How does a binder grip a site made mostly of loops, where greasy side chains lie among histidines, charges and exposed backbone? It has to cover the former while finding partners for the polar groups it buries. That is the problem a cupin domain-containing protein from Pseudomonadota sets for our nanobody. Every structure and every effect on binding here is computed rather than measured.

The target: MPFFNLDDMPPAFVTPAHSTAHGCLVSGSGIEVGVFSYKAGQGAREHFHPQEQILVVLEGVARFTLNGETHEMGPRRAVVVPPMLPHRLEAVTDVTVVSSKTMIDGVGHRIG

The starting nanobody: EVQLQASGGGFVQPGGSLRLSCAASGATSDFYIMGWFRQAPGKEREFVSAILVGRGITHYYADSVKGRFTISRDNSKNTVYLQMNSLRAEDTATYYCAWQNGYDSLGPPAYWGQGTQVTVSS

Predicted structure:
Amino acid sequence: MPFFNLDDMPPAFVTPAHSTAHGCLVSGSGIEVGVFSYKAGQGAREHFHPQEQILVVLEGVARFTLNGETHEMGPRRAVVVPPMLPHRLEAVTDVTVVSSKTMIDGVGHRIG
Amino acid sequence: EVQLQASGGGFVQPGGSLRLSCAASGATSDFYIMGWFRQAPGKEREFVSAILVGRGITHYYADSVKGRFTISRDNSKNTVYLQMNSLRAEDTATYYCAWQNGYDSLGPPAYWGQGTQVTVSS
Repeated sequence: MPFFNLDDMPPAFVTPAHSTAHGCLVSGSGIEVGVFSYKAGQGAREHFHPQEQILVVLEGVARFTLNGETHEMGPRRAVVVPPMLPHRLEAVTDVTVVSSKTMIDGVGHRIG
Repeated sequence: EVQLQASGGGFVQPGGSLRLSCAASGATSDFYIMGWFRQAPGKEREFVSAILVGRGITHYYADSVKGRFTISRDNSKNTVYLQMNSLRAEDTATYYCAWQNGYDSLGPPAYWGQGTQVTVSS
């Protein structure tokens, strides 16, 4: 069933042991897309991964650091995270993002 | 807590070789990424090479080091090695090893070693 309505999908913490990302995932064979929220002051600490990632801010403001270079990102701003490049996200306000990642060995955003 | 001890840096002439080691203690995951980044003064930190351990083993190399550097690991000691051959002046940098549980972009932070200096000069 290739058609989804995200409003019909119950949101959940995506990696509750590792981050405060909360939202829905849609997984394809080669790409996975999530729509996540973070409350102000939350986010993800610096990390890296082999999946290329593109992140778009839909609402709010996040401070995104890519390999030591920090930008505040408001709505309709995007960042491309190359494979293995360290990055960090801090929610300045409550923020909603779209996060897309390649699938590698069946893994996109979730571990196991 | 994961702690990383990097060693093996030094001075070498162009065309020479060095072997870096990074030993991780406290690392208990079956899914992890471990490898090397480098930073020269005034330059941005650069990915060098890594091993991803998951359902299989995958080796990653930056384009600038492919064919010259080889990453390997010793399972029994939770240690990775970076064999650096055909060294060039542009390889001069502080080399940092890193370890990360899994490869989930929303997961725990990477852990970093102190770094070891590699200097390639005539």

Numbering runs sequentially along each chain, not by an antibody scheme. At the start, the binder's framework lies against target F48, M84 and P86, while its third binding loop, CDR3, reaches toward target T15, H47 and K101. Each round mutates the best design so far.

## Round 1: A50P and P109G

Do A50P and P109G reduce affinity for the target? Yes, predicted affinity falls sharply. Binder A50, in CDR2, only grazes target M84, and binder P109 rests on target R45. The variant cannot be placed reliably, so contacts offer no explanation. Adding one proline and removing another may disturb the binder's own shape.

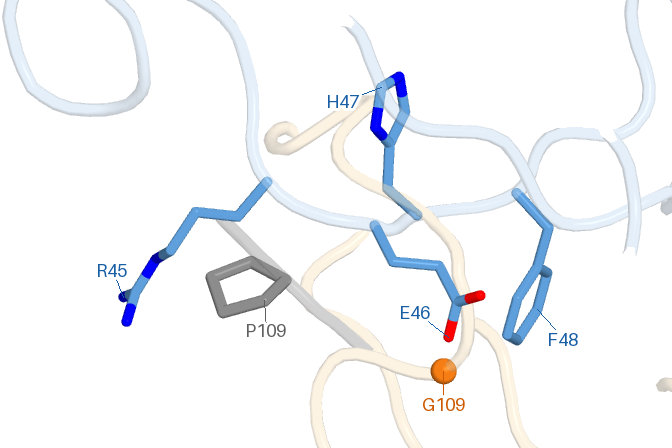
P109G, overlaid on the earlier pose, with the old side chain gray, the new residue orange and target R45, E46, H47 and F48 blue. Only one of the repeated predictions is pictured each time, with dashes for its possible hydrogen bonds; the text counts only contacts that most of the models share.

## Round 2: D104T and S105I

Would D104T and S105I compromise the binder's hold? Yes, and severely, the prediction says. Binder D104 lies against target T15 and H109 to I111, while binder S105 hydrogen-bonds to target H47 and K101. No convincing pose remains. Isoleucine has no hydroxyl and may be too bulky for this polar spot.

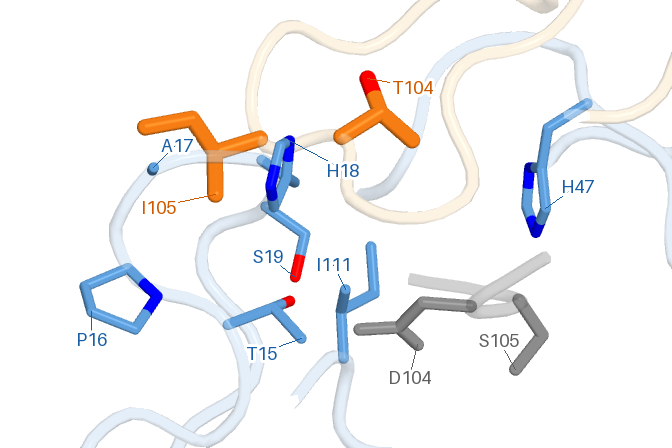
D104T and S105I, overlaid on the earlier pose near target T15, H18, H47 and I111.

## Round 3: L106G and P109Y

Is it fair to say that L106G with P109Y outperforms the best design so far? No, predicted binding is on par, and we keep the starting design. Binder L106 touches target V14, T15, A21 and F36, whereas glycine merely brushes target A17. Binder Y109 still meets target R45. The pose shifts, and the contacts do not explain why losing the leucine costs so little.

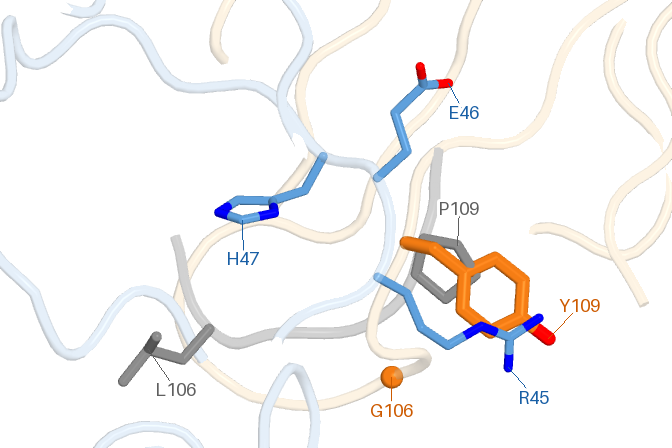
L106G and P109Y with target R45, E46 and H47, the old binder overlaid on the new pose.

## Round 4: R55E and L106K

How should R55E with L106K rank against the best design so far? Below it in computed binding. Binder R55 sits against target D105, where glutamate would set acid beside acid, and lysine would bring a charge among target V14, A21 and F36. Either could hurt, but the variant's pose is too uncertain to tell.

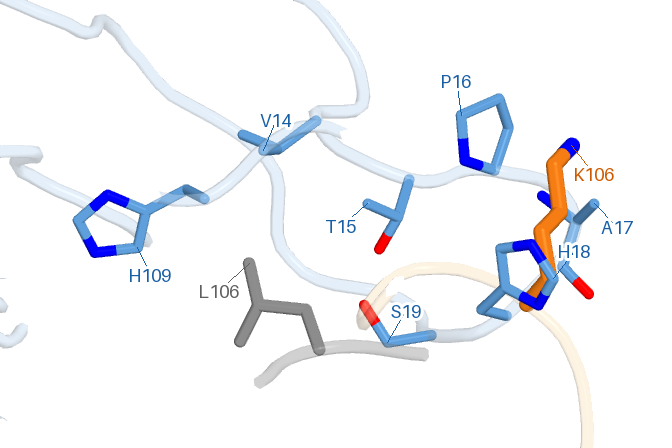
L106K, overlaid on the earlier pose near target V14, T15, S19 and H109.

## Round 5: A98E and Q100E

Suppose we swap in A98E and Q100E: is that an upgrade? No, it is a predicted downgrade. Binder A98 and Q100 both press on target F48, and the glutamine also hydrogen-bonds to its backbone. The variant has no dependable pose, plausibly because two carboxylates are costly to bury against an aromatic ring.

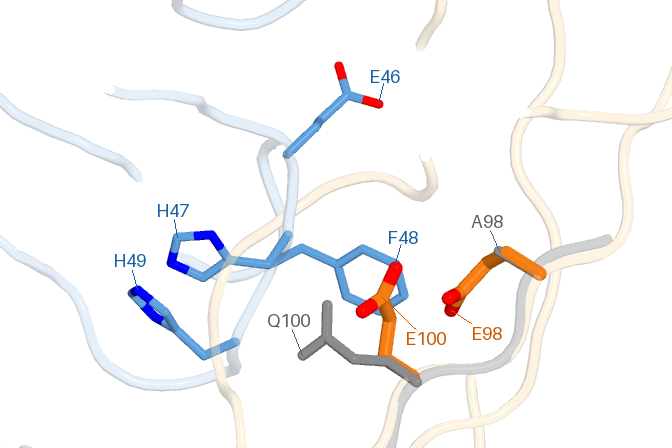
A98E and Q100E, overlaid on the earlier pose beside target E46 to H49.

## Round 6: D104T and S105L

Is D104T with S105L a gain, a loss or neutral? It is a predicted loss. The variant cannot be positioned with confidence, but leucine, like isoleucine, would put hydrocarbon where binder S105 meets target H49 and K101. Both rounds include D104T, however, so we cannot blame position 105 alone.

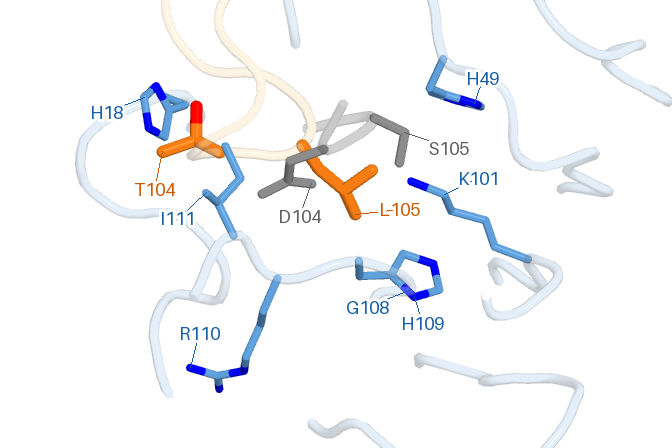
S105L and D104T, overlaid on the earlier pose near target H49, K101, H109 and R110.

## Round 7: R55K and Y103F

Do R55K and Y103F reduce affinity? No, predicted affinity stays about the same, and neither is kept. Binder K55 loses the arginine's contact with target D105, while binder F103 leans on target V107 as tyrosine does. Neither that arginine contact nor the tyrosine hydroxyl seems essential in this design.

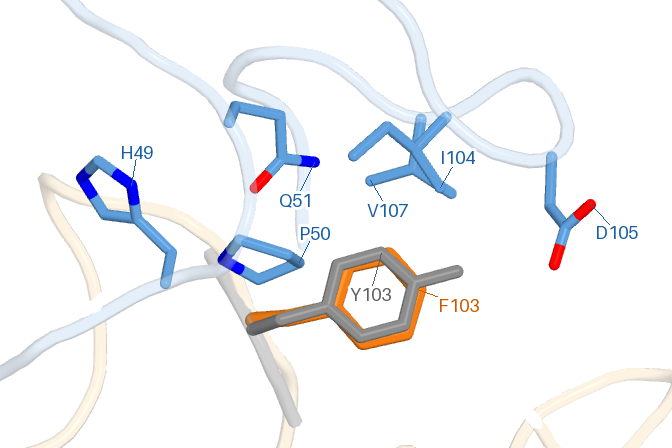
Y103F with target P50, Q51, I104 and V107.

## Round 8: I33V and L106F

Would I33V and L106F loosen the hold? Unlikely; the modelled hold tightens greatly, and both mutations carry forward. In CDR1, binder V33 keeps target F48 and P50 and adds M84. Binder F106 retains only target F36 among the leucine's partners, and elsewhere binder Y103 moves from target V107 to R110.

Pairing two aromatic rings may help, as may a snugger fit around target M84, which binder Y60 now also reaches. We cannot divide the credit between the mutations.

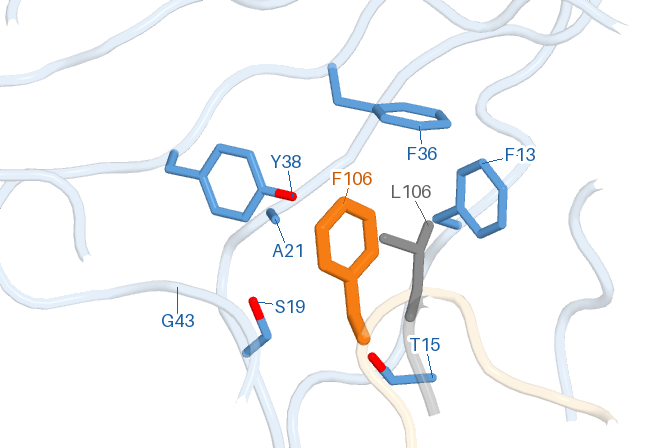
L106F among target T15, S19, A21, F36 and Y38.

## Round 9: F106P and A110G

Does F106P with A110G outperform the best design so far? No, it is predicted to underperform. Binder P106 trades target F36 for V14, S19 and a backbone hydrogen bond to T15. Binder G110 keeps the backbone bond to target E46 but lacks the methyl that touches target F48. Lost nonpolar packing is a possible cause.

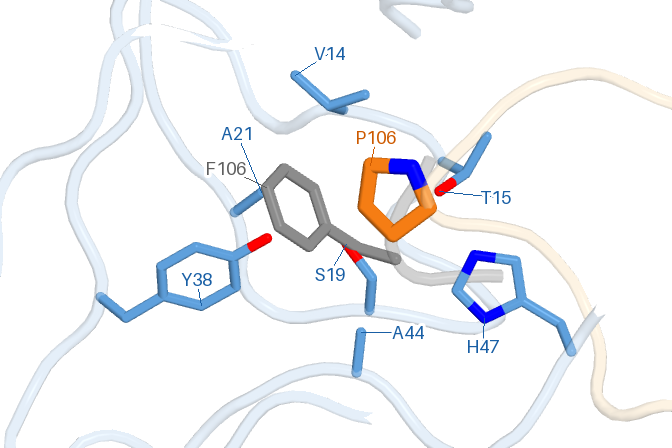
F106P among target V14, T15, S19 and A21.

## Round 10: D104G and A110R

Where does D104G with A110R rank? Far below the best design so far in predicted binding. Binder D104 now scarcely reaches target R110, while binder A110 sits close against target E46 and F48. With no trustworthy pose, we can only infer that arginine crowds that spot or glycine slackens the loop.

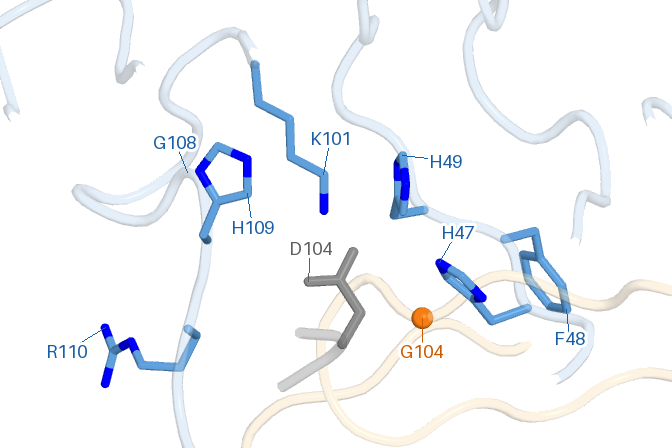
D104G, overlaid on the earlier pose near target K101, H109 and R110.

## Round 11: S105T and F106M

Would swapping in S105T and F106M be an upgrade? No, computed binding weakens. Binder S105 only skims the target in this design, whereas threonine hydrogen-bonds to target H47, K101 and G108. Binder M106 keeps target F36 and adds V14 and H109. Yet binder A110 loses its backbone bond to target E46, and binder R45 leaves target P86. Local gains may come at the expense of the wider fit.

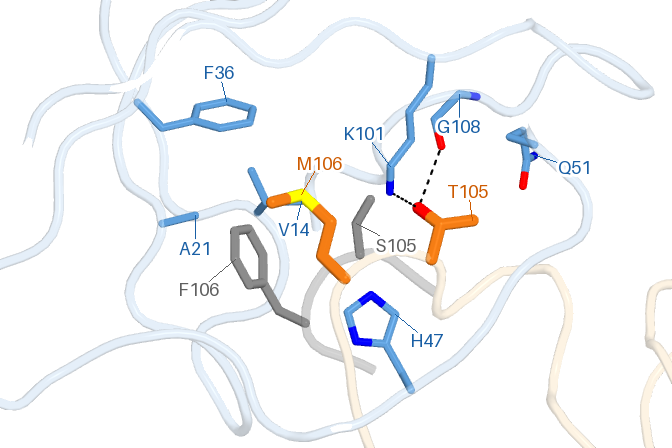
F106M and S105T with target V14, F36, H47 and K101, the old binder overlaid on the new pose.

## Round 12: G54I and A110Y

Should we call G54I with A110Y a gain, a loss or neutral? A large loss, by prediction. Binder G54, in CDR2, hardly touches target D105, and binder A110 tucks against target F48. No reliable pose emerges. Tyrosine may be too large here, or CDR2 may need glycine's flexibility.

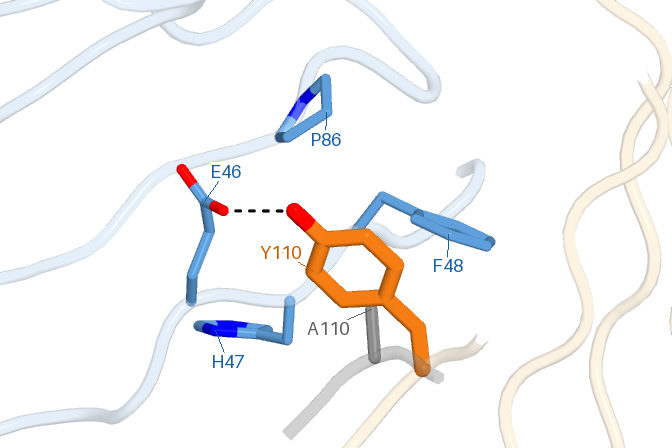
A110Y beside target E46, H47, F48 and P86.

## Round 13: Y103I and A110G

Do Y103I and A110G reduce affinity? No, they raise predicted affinity, and both are kept. Binder Y103 rests on target R110, but isoleucine settles among target P50, Q51, I104 and V107, its backbone hydrogen-bonding to target Q51 and K101. A compact, branched side chain seems to suit this largely nonpolar niche.

Binder G110 again gives up target F48 and keeps the bond to E46. Since it also appears in round 9's loss, glycine may be tolerated more than helpful.

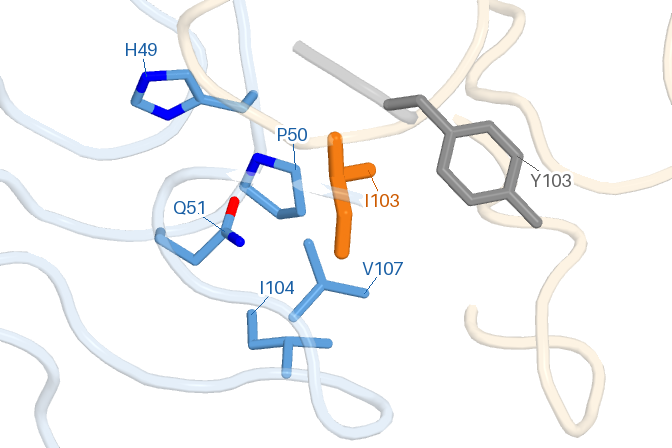
Y103I among target P50, Q51, I104 and V107, the old binder overlaid on the new pose.

## Round 14: I103W and F106P

Would I103W and F106P compromise the hold? Yes, it is expected to weaken greatly. Binder W103 stays in the niche but loses the backbone bond to target Q51. Binder F106, which by now touches target V14, S19, A21, F36 and H109, gives way to a proline that drops target V14, F36 and H109 and gains T15 and A44. Tryptophan's bulk may distort the loop, though its effect is not isolated.

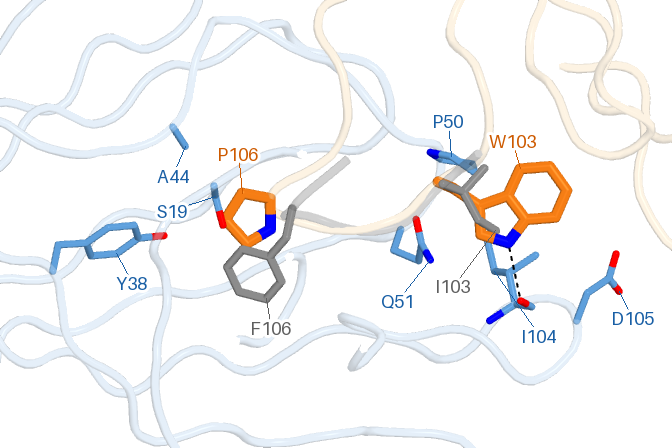
I103W and F106P with target S19, A44, P50, Q51 and I104.

## Round 15: S105R and G110P

Can we say that S105R with G110P outperforms the best design so far? No, its predicted binding is far poorer. Binder S105 now hydrogen-bonds to target H47, K101 and H109, and binder G110 pairs with the backbone of target E46. The variant finds no credible pose. Arginine may be repelled by target K101, and proline, lacking an amide hydrogen, may spoil the backbone pairing.

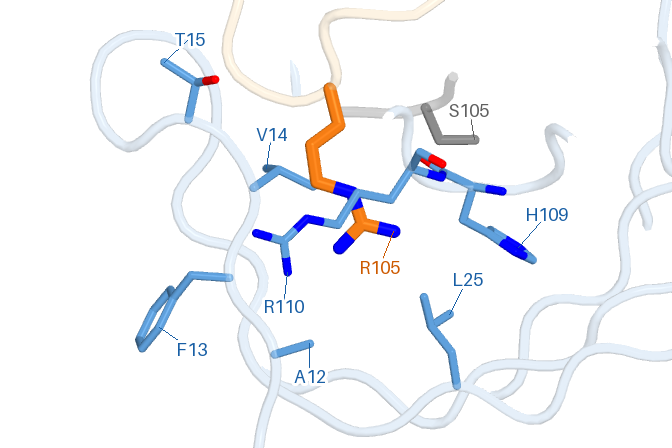
S105R, overlaid on the earlier pose near target V14, T15, H109 and R110.

## Round 16: D104S and F106P

How does D104S with F106P rank? Above the best design so far in computed binding, so both carry forward. Binder S104 still lies against target I111 but loses the hydrogen bond to it and the contact with target R110. Binder P106 leaves target F36, nestles against target S19, A21, Y38 and A44, and makes a backbone bond to target T15. Between them, binder S105 gains a hydrogen bond to target H49.

Why does proline fare differently than in rounds 9 and 14? Its neighbors differ, and its rigid ring may pay off only when the rest of the loop accommodates it.

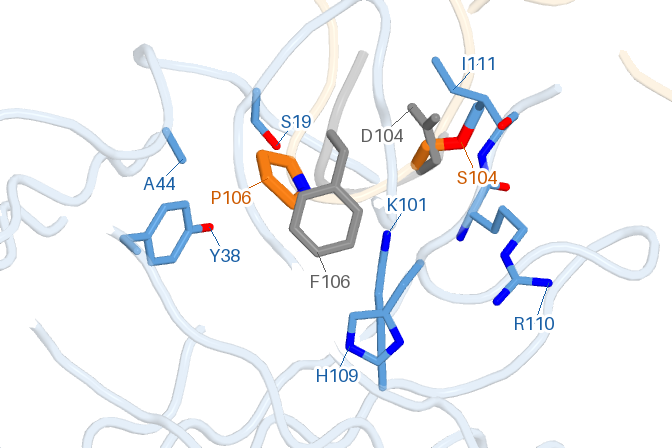
F106P and D104S with target S19, Y38, A44, R110 and I111.

## Round 17: A50I and R55K

Suppose we introduce A50I and R55K: does binding improve? No, the prediction is a steep downgrade. Binder R55 now hydrogen-bonds to target D105, while binder A50 just brushes target M84. The variant's placement is unreliable. R55K is tolerated in round 7, which casts suspicion on the bulkier residue at 50, although the arginine has more to lose here.

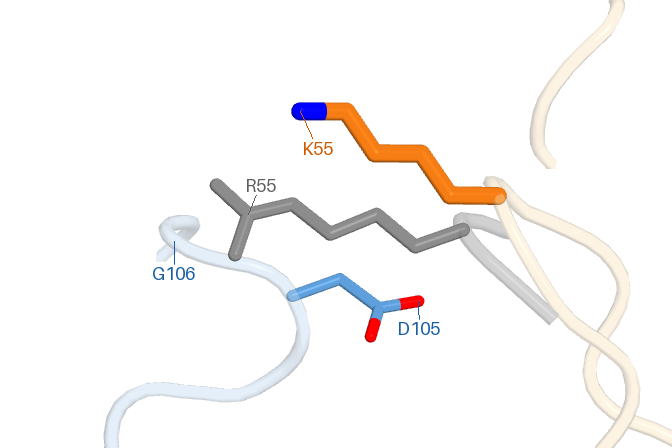
R55K, overlaid on the earlier pose beside target D105 and G106.

## Round 18: I103Y and P108S

Is I103Y with P108S a gain, a loss or neutral? It is a heavy predicted loss. Binder Y103 abandons the isoleucine's niche and backbone bonds for target R110. Binder S108 only grazes target H18, on which proline rests, and binder S105 loses its bonds to target H49 and H109. The loop's contacts appear to depend on one another.

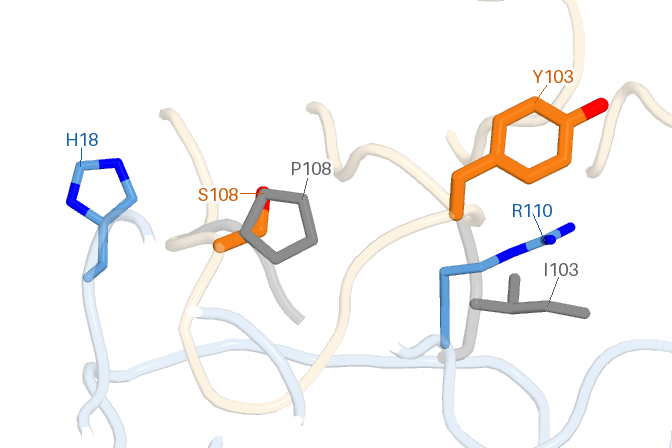
I103Y and P108S with target H18 and R110, the old binder overlaid on the new pose.

## What does this target want?

The best design overall comes from round 16. It carries I33V, Y103I, D104S, L106P and A110G, has a confidently modelled interface, and is predicted to bind far better than the start.

Its sequence: EVQLQASGGGFVQPGGSLRLSCAASGATSDFYVMGWFRQAPGKEREFVSAILVGRGITHYYADSVKGRFTISRDNSKNTVYLQMNSLRAEDTATYYCAWQNGISSPGPPGYWGQGTQVTVSS

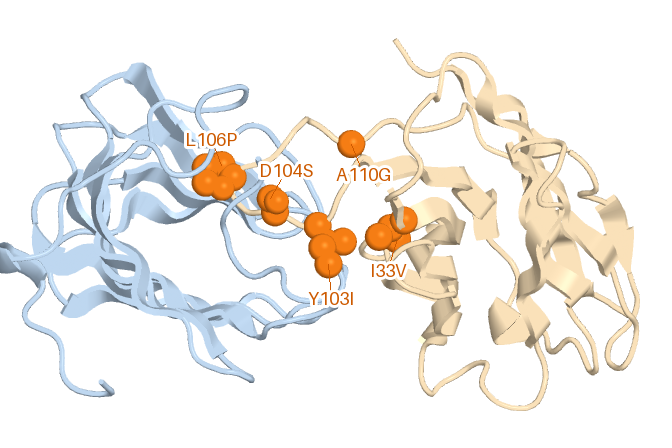
The final complex, with the target pale blue, the binder pale orange and side chains that differ from the start as orange spheres.

The predictions favor an uncharged, mostly hydrophobic cover over target F48, P50, M84 and P86, supplied by binder V33, F37, F47, Y60, A98, Q100 and W112. Alongside it, binder R45 forms a salt bridge with target E46, and binder R55 bonds to target D105. The framework positions are never mutated, so their role rests on modelled contacts alone.

In CDR3, the predictions favor a compact hydrophobic residue at 103 for target P50, I104 and V107, a serine at 105 for target H49 and K101, and glycine or alanine at 110, where the backbone pairs with target E46. Binder position 106 depends on context: phenylalanine suits target F36, while proline comes out ahead only alongside binder I103 and S104.

They disfavor acids against target F48, anything larger than serine at binder 105, and bulk or proline at binder 50 and 110. Once binder 103 occupies its niche, large aromatics there also fare poorly. Because every mutation comes with a partner, these preferences are inferred from combinations, and the loop is best judged as a whole.